# Exploring a minibinder for a bacterial DUF5615 protein

The starting design was a 92-residue minibinder that laid its fourth and fifth helices against a mostly loop-built surface of a bacterial DUF5615 domain-containing protein. Every structure here was computed, and every statement about binding comes from a prediction of the interface rather than an experiment.

Target sequence: MKLLLDTCVWGGTRTPLVAAGYDVVWAGDWEADPGDEQILAMAYSESRILVTLDKDFGELAIVRGFPHCGIVRLVNLSSRQQASICLAVLKRYGEELQAGAIVTTELNRVRIRPAEEEPFN

Starting binder: SAIERLGRELLARPEASDEELIEVAAGLVRAGRQALAYEVLARYIAQRDARGEPYDSEEFHDKVQRNESMKTQRTLFRLAHRAHVAHEEALQ

This is the structural model for those sequences.
């Protein structure tokens, strides 16, 4: 399972994710910030679940209809909590995410927007 | 600008706290002074390394996350990472 971590996700989150066998790319490694649209497009082009703190990716996906391979939004979590909660969400909701679900999680709450059912395209 | 002058004054001082360096770097990013913000972050990284401490501590990340917009966070974390890579290369 392939991941793209937005720059604002704590870089230490990579360690447990790589140890769990995920293929991780961190946007913080890049020379420049390409912006939210390009980050989402790169995640889609490489079939990566996007992990972010930023609500704007949900707007791009839901309101503006940008394609994606799943989004995890981490909300009100400390750096340590980002790592542990992200790992738990990926283990529990990995299949839904790969189908294009959007998971928003806080410490004690998870919200799931399922992938849009394509009625026969 | 005032934040730019503060940044130059901070770099000229023999000692500055990690918190001061982070706060000034963030202010410089908000003001669009990325080159000077990079210099301040490079000092922060060198200072952490001199104490045997990683620059990307939970404390660093949490402080920035708590106080800065997503745009500022992205720039600040990217600059800090680049300064860290440059610091490591200079040590080889």
């Amino acid at each position: 399972m392939k991941l793209l971590l937005d720059t604002c996700v704590w870089g230490g989150t990579r360690t447990p994710l790589v140890a769990a066998g995920y293929d991780v790319v961190w946007a913080g490694d890049w020379e420049a910030d390409p912006g939210d649209e390009q980050i989402l497009a790169m995640a889609y082009s490489e079939s990566r679940i996007l992990v972010t703190l930023d609500k704007d990716f949900g707007e791009l996906a839901i309101v503006r209809g940008f394609p994606h391979c799943g989004i995890v939004r981490l909300v009100n979590l400390s750096s340590r909590q980002q790592a542990s909660i992200c790992l738990a969400v990926l283990k529990r909701y990995g299949e839904e995410l790969q189908a294009g679900a959007i998971v928003t999680t806080e410490l004690n709450r998870v919200r799931i927007r399922p992938a849009e059912e394509e009625p026969f395209n | 600008s005032a934040i730019e002058r503060l940044g130059r004054e901070l770099l000229a001082r023999p000692e500055a706290s990690d918190e001061e360096l982070i706060e000034v770097a963030a202010g410089l990013v908000r003001a669009g002074r990325q080159a000077l913000a990079y210099e301040v972050l490079a000092r922060y990284i060198a200072q952490r390394d001199a104490r045997g401490e990683p620059y990307d501590s939970e404390e660093f990340h949490d402080k920035v996350q708590r106080n800065e917009s997503m745009k500022t966070q992205r720039t600040l974390f990217r600059l800090a990472h680049r300064a860290h890579v440059a610091h490591e290369e200079a040590l080889q």

On binder helix 4, E58, H61, D62 and Q65 met the target around W10 and the stretch from L77 to Q82. On helix 5, M70, Q73 and F77 gathered around target C8, while R74 reached a cluster of target aspartates. Each mutant was built from the best design so far, the current lead, and compared with it.

## M to N at position 70, H to K at position 81

This double mutant was expected to bind about as well as the starting design. M70 had rested against target C8, L53 and D54; asparagine kept C8 and hydrogen-bonded to D54. H81 had touched target W26 and hydrogen-bonded to D29, whereas lysine made only a salt bridge with D29. Polar gains may have offset lost packing.

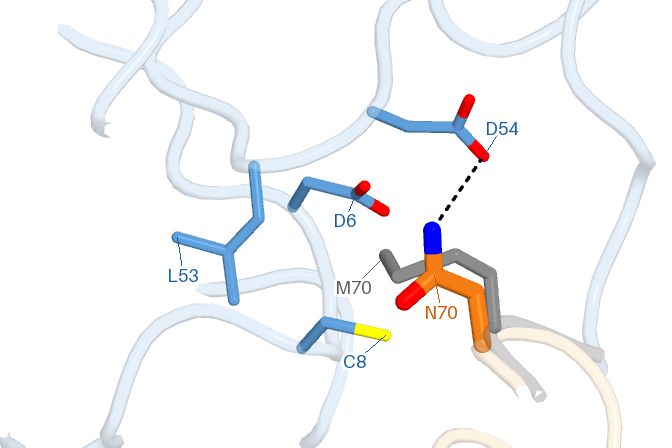
M to N at position 70 near target D6, C8, L53 and D54, with the old side chain gray, the new one orange and target residues blue. Here and below, any dashes link polar atoms that lie close in one sampled model; the text counts only contacts that most of the models share.

## R to A at position 82

Alanine here left predicted binding essentially unchanged. The arginine had only grazed target E31, and alanine made no lasting contact, so there was probably little to lose.

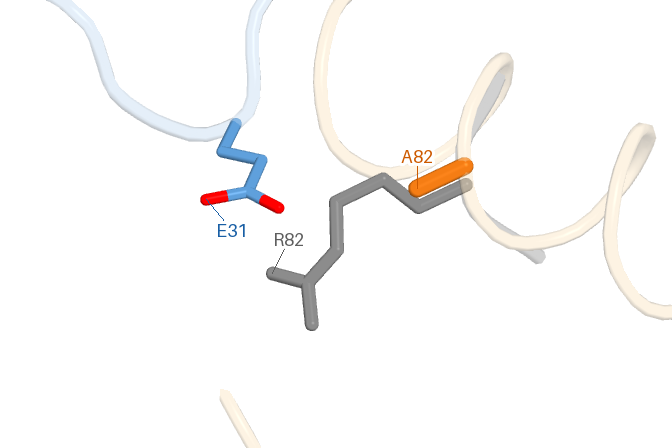
R to A at position 82, beside target E31.

## Q to M at position 73

The methionine mutant was expected to be a much weaker binder. Q73 had leaned on target C8, but the mutant could not be placed reliably on the target. Losing a polar tip may have mattered, though that one contact hardly explains so large a drop.

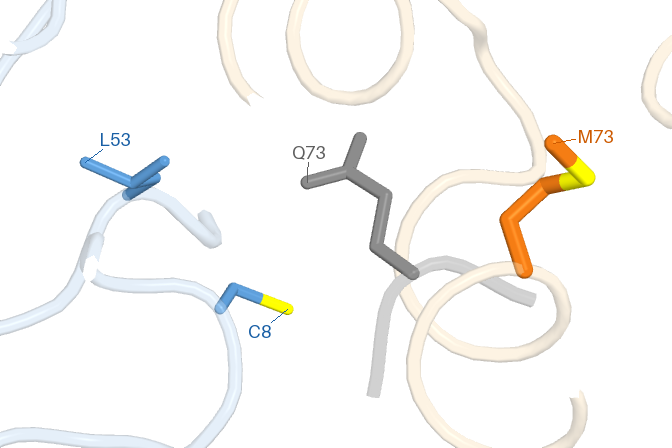
Q to M at position 73, with target C8 and L53.

## D to L at position 56

With leucine in this binder loop, expected binding held steady. A backbone hydrogen bond between D56 and target W10 gave way to a glancing contact, suggesting that the bond was dispensable.

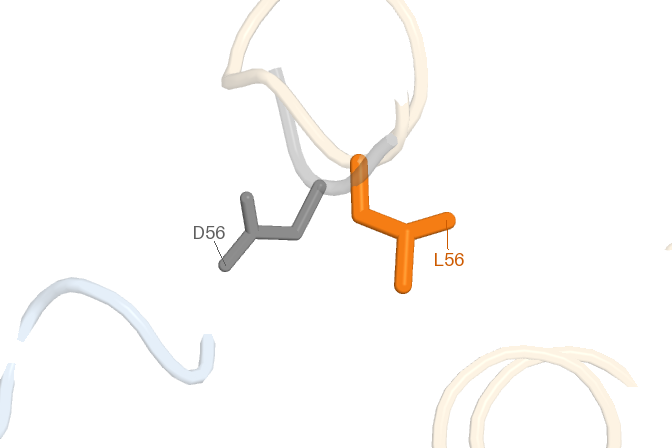
D to L at position 56, with no target residue near enough to draw.

## R to Y at position 74

Tyrosine gave what was expected to be a weaker binder. R74 had formed salt bridges with target D6, D36 and D54 while lying against T7 and C8. The mutant's placement was uncertain, plausibly because a neutral ring cannot balance three clustered negative charges.

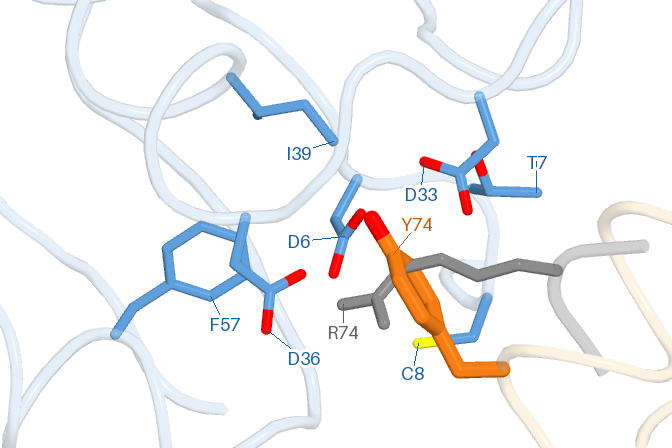
R to Y at position 74, among target D6, T7, C8, D33, D36, I39 and F57.

## D to M at position 56, H to D at position 61

Together, these mutations were predicted to weaken binding, and no dependable arrangement emerged. H61 had sat against target W10 and hydrogen-bonded to S79 and the backbone of C8 and W10. Since position 56 had tolerated leucine, replacing that ring with a short acid is the likelier cause, although it was not tested alone.

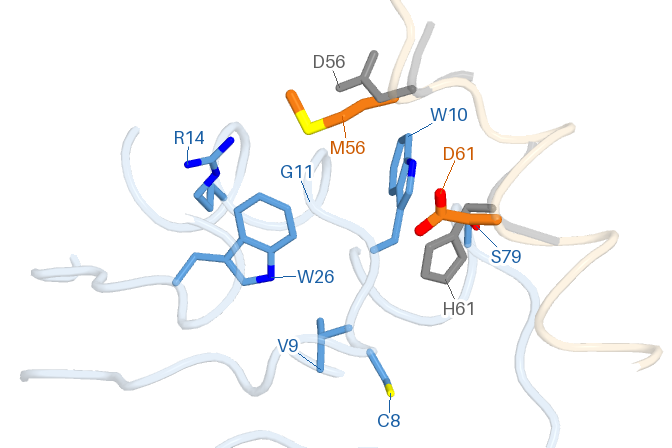
H to D at position 61 and D to M at position 56, with target C8, V9, W10 and S79 among the neighbors.

## Q to R at position 73

The arginine mutant was expected to match the current lead. It merely brushed target C8 and L53, while binder R78 gained a hydrogen bond to the backbone of target A32. Set beside the methionine result, this suggests that polarity mattered more here than close packing against C8.

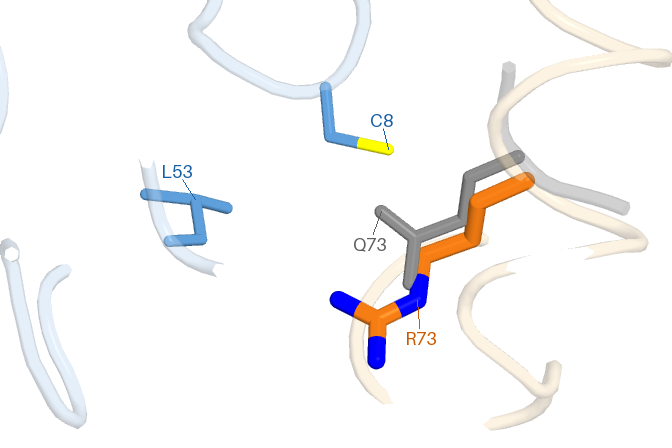
Q to R at position 73, with target C8 and L53.

## H to M at position 61, Q to W at position 65

A weaker binder was expected from this pair, which had no trustworthy bound structure. Besides removing the H61 ring, it replaced a glutamine that had hydrogen-bonded to target Q82 and the L77 backbone. Either loss of polar contacts could have been responsible.

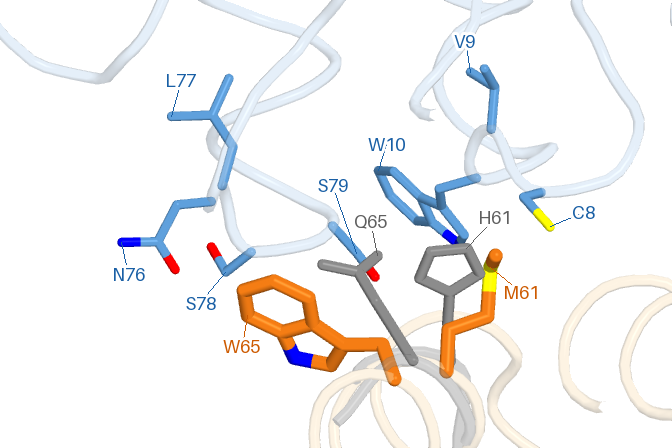
H to M at position 61 and Q to W at position 65, near target C8 to W10 and N76 to S79.

## Q to R at position 65

Arginine made no appreciable difference to predicted binding. It kept the hydrogen bond to the target L77 backbone but dropped the one to Q82, and binder H61 now touched target S79 without hydrogen-bonding to it. A flexible donor reaching L77 seemed sufficient.

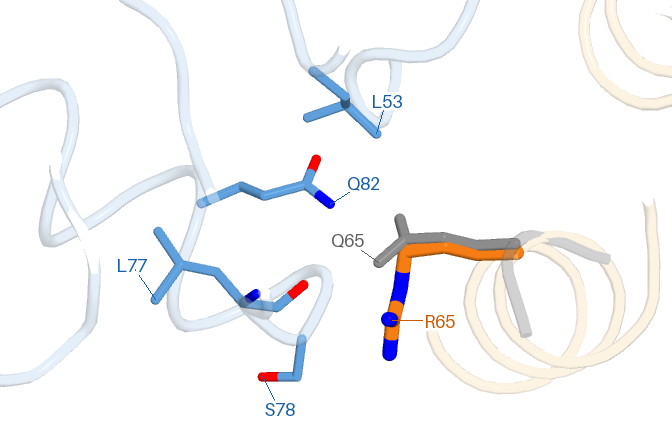
Q to R at position 65, with target L53, L77, S78 and Q82.

## D to E at position 62, R to S at position 78

This mutant was expected to be neither stronger nor weaker. Glutamate preserved the aspartate's contact with target S78 and its hydrogen bonds to S79. Serine gave up the arginine's packing against target A32 and D33, just skimming T7. Binder H61 lost its bonds to the target backbone, but binder R74 gained a salt bridge with target D33 and binder R82 bonded to the target E31 backbone, perhaps compensating.

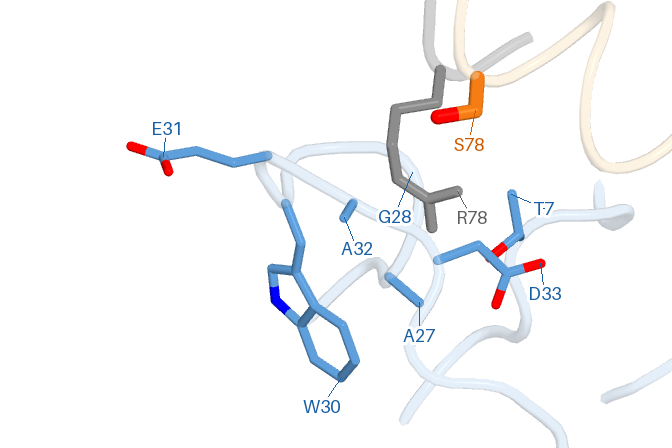
R to S at position 78, near target T7, E31, A32 and D33.

## E to P at position 58, D to S at position 62

Expected binding fell with these two mutations, and the mutant's position became doubtful. E58 had lain against target W10, S79 and R80, forming a salt bridge with R80. Proline cannot make that bridge, and serine may be too short to reproduce the bonds from binder D62 to target S79. Their separate effects remained unknown.

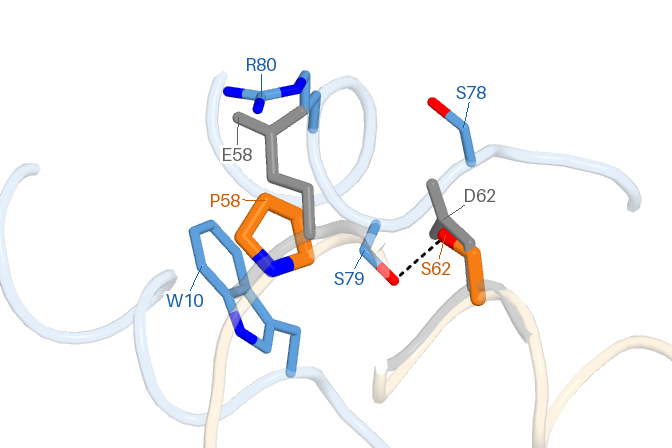
E to P at position 58 and D to S at position 62, with target W10, S78, S79 and R80.

## F to Y at position 77

Adding a single hydroxyl was expected to make a weaker binder. F77 had nestled against target T7 and C8, while the tyrosine mutant could not be docked with any certainty. The spot may lack room or a partner for that polar group.

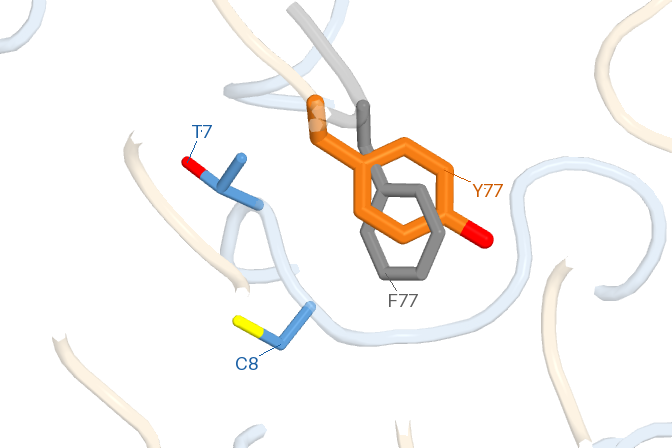
F to Y at position 77, against target T7 and C8.

## S to N at position 57

Predicted binding stayed level with asparagine. Both side chains made only marginal contact with target W10, and binder D56 simply exchanged its backbone hydrogen bond to W10 for another hydrogen bond to the same residue.

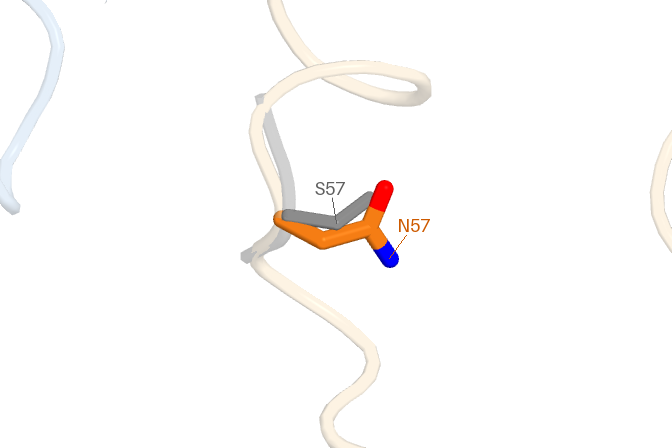
S to N at position 57, with no target residue in drawing range.

## Q to W at position 65

On its own, tryptophan was expected to yield a weaker binder, with no well-defined complex. Glutamine and arginine had both reached the target L77 backbone, which a bulky, rigid ring probably could not do. This mutation could therefore account for the earlier decline when it was paired with methionine at position 61.

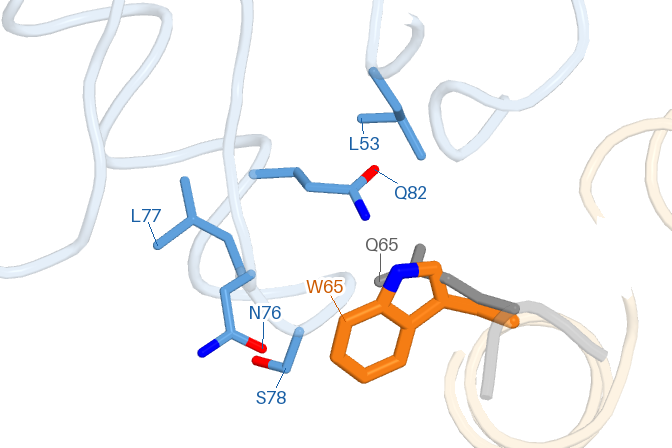
Q to W at position 65, with target L53, N76, L77, S78 and Q82.

## R to K at position 48

The lysine mutant was expected to be a much stronger binder and became the current lead. Neither side chain, on binder helix 3, made lasting contact with the target. Target W10 switched hydrogen-bond partners from binder D56 to S57, and binder E58 lost contact with target S79. The first mutant showed the same shifts without improving, so they do not explain the gain; an effect on the binder's own fold is possible.

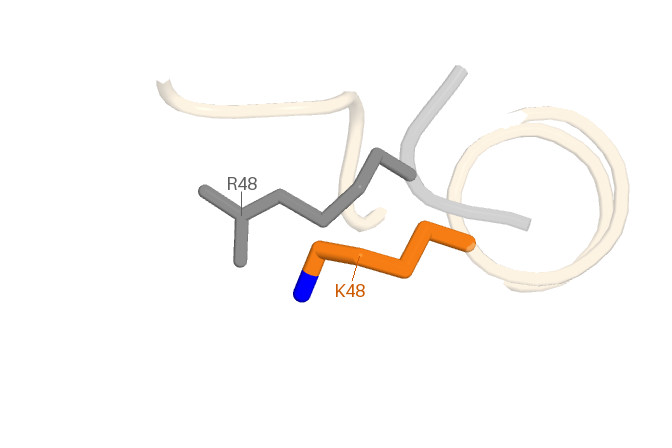
R to K at position 48, with no target residue close enough to show.

## E to Q at position 58, H to W at position 61

Relative to the K48 lead, this pair was expected to be a far weaker binder. Glutamine kept target W10 and hydrogen-bonded to S79, but lost the R80 salt bridge. Tryptophan lay against target V9 and W10 and retained the C8 backbone bond, losing those to W10 and S79. Binder Q65 also let go of target Q82. Lost charge, added bulk or both may have been costly.

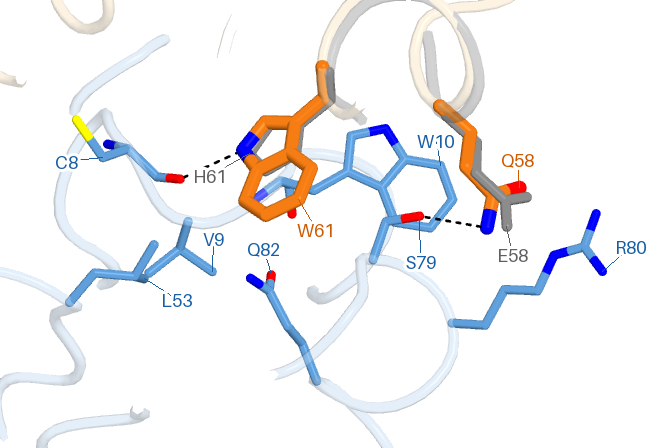
H to W at position 61 and E to Q at position 58, near target C8, V9, W10, S79 and R80.

## D to N at position 62, R to Q at position 74

Binding was predicted to be much weaker with these two amides. Asparagine retained the hydrogen bonds to target S79. Glutamine touched target T7 and C8 but lost the salt bridges R74 made in the current lead, to D6, D33 and D36. New hydrogen bonds from binder R78 to target T7, A27 and W30 apparently could not compensate. The lost positive charge is the main suspect, though this pair did not isolate it.

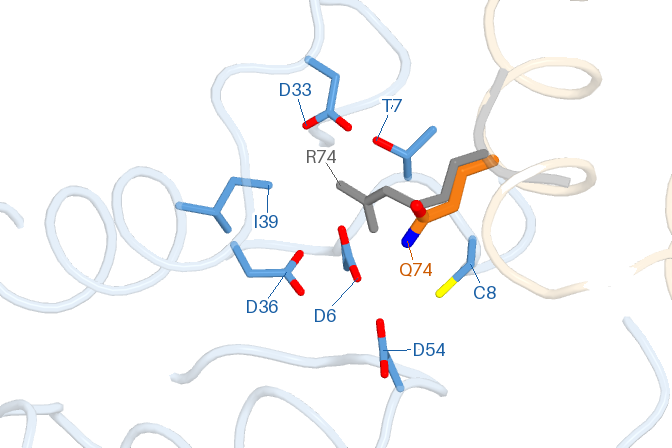
R to Q at position 74, among target D6, D33, D36 and D54.

## I to L at position 22, A to E at position 86

This mutant was expected to be a stronger binder and took over as the current lead. Neither position, on binder helices 2 and 5 respectively, engaged the target before or after. Contacts therefore offer no explanation, and neither mutation can be credited alone.

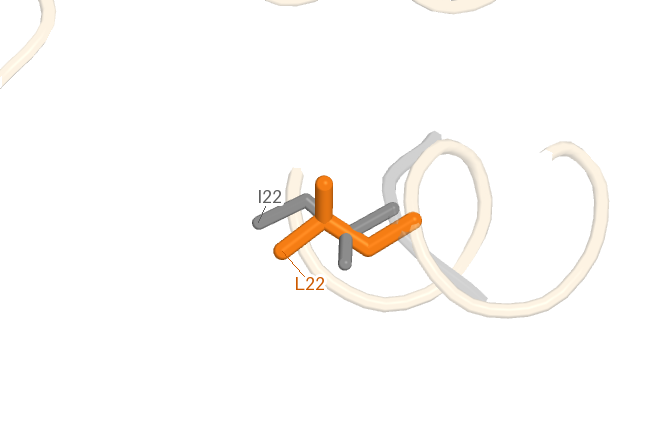
I to L at position 22, with no target residue near enough to appear.

## What this target wants from a binder

The best design carried R to K at position 48, I to L at position 22 and A to E at position 86. It was expected to be a much stronger binder than the start, with a confidently modelled interface.

Final binder: SAIERLGRELLARPEASDEELLEVAAGLVRAGRQALAYEVLARYIAQKDARGEPYDSEEFHDKVQRNESMKTQRTLFRLAHRAHVEHEEALQ

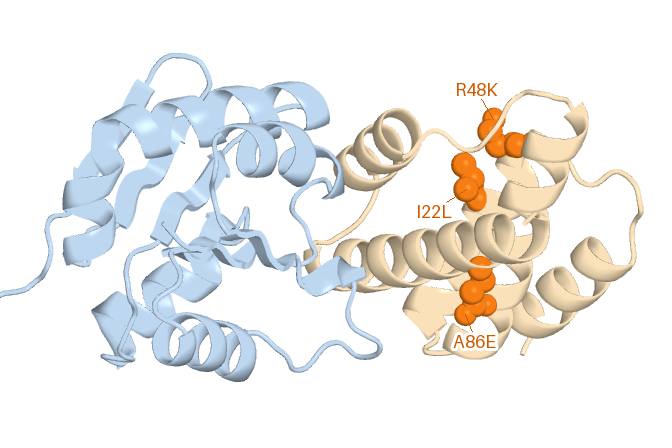
The final complex, with the target pale blue, the binder pale orange and side chains that differ from the start as orange spheres.

On binder helix 5, the predictions favored arginine at 74 for the target's aspartate cluster, phenylalanine at 77 against target C8, and a long polar residue at 73. On helix 4, they favored a flexible hydrogen-bond donor at 65 for the target L77 backbone. They also supported glutamate at 58 for target R80, histidine at 61 beside target W10, and an acid at 62 for target S79, although those three were only changed in pairs.

Binder positions 56, 57, 70, 78, 81 and 82 tolerated substitution. The predictions argued against a neutral residue at 74, tyrosine at 77, methionine at 73 and tryptophan at 65. Both predicted gains came from positions outside the interface, favoring a design that preserves these contacts and varies the scaffold around them.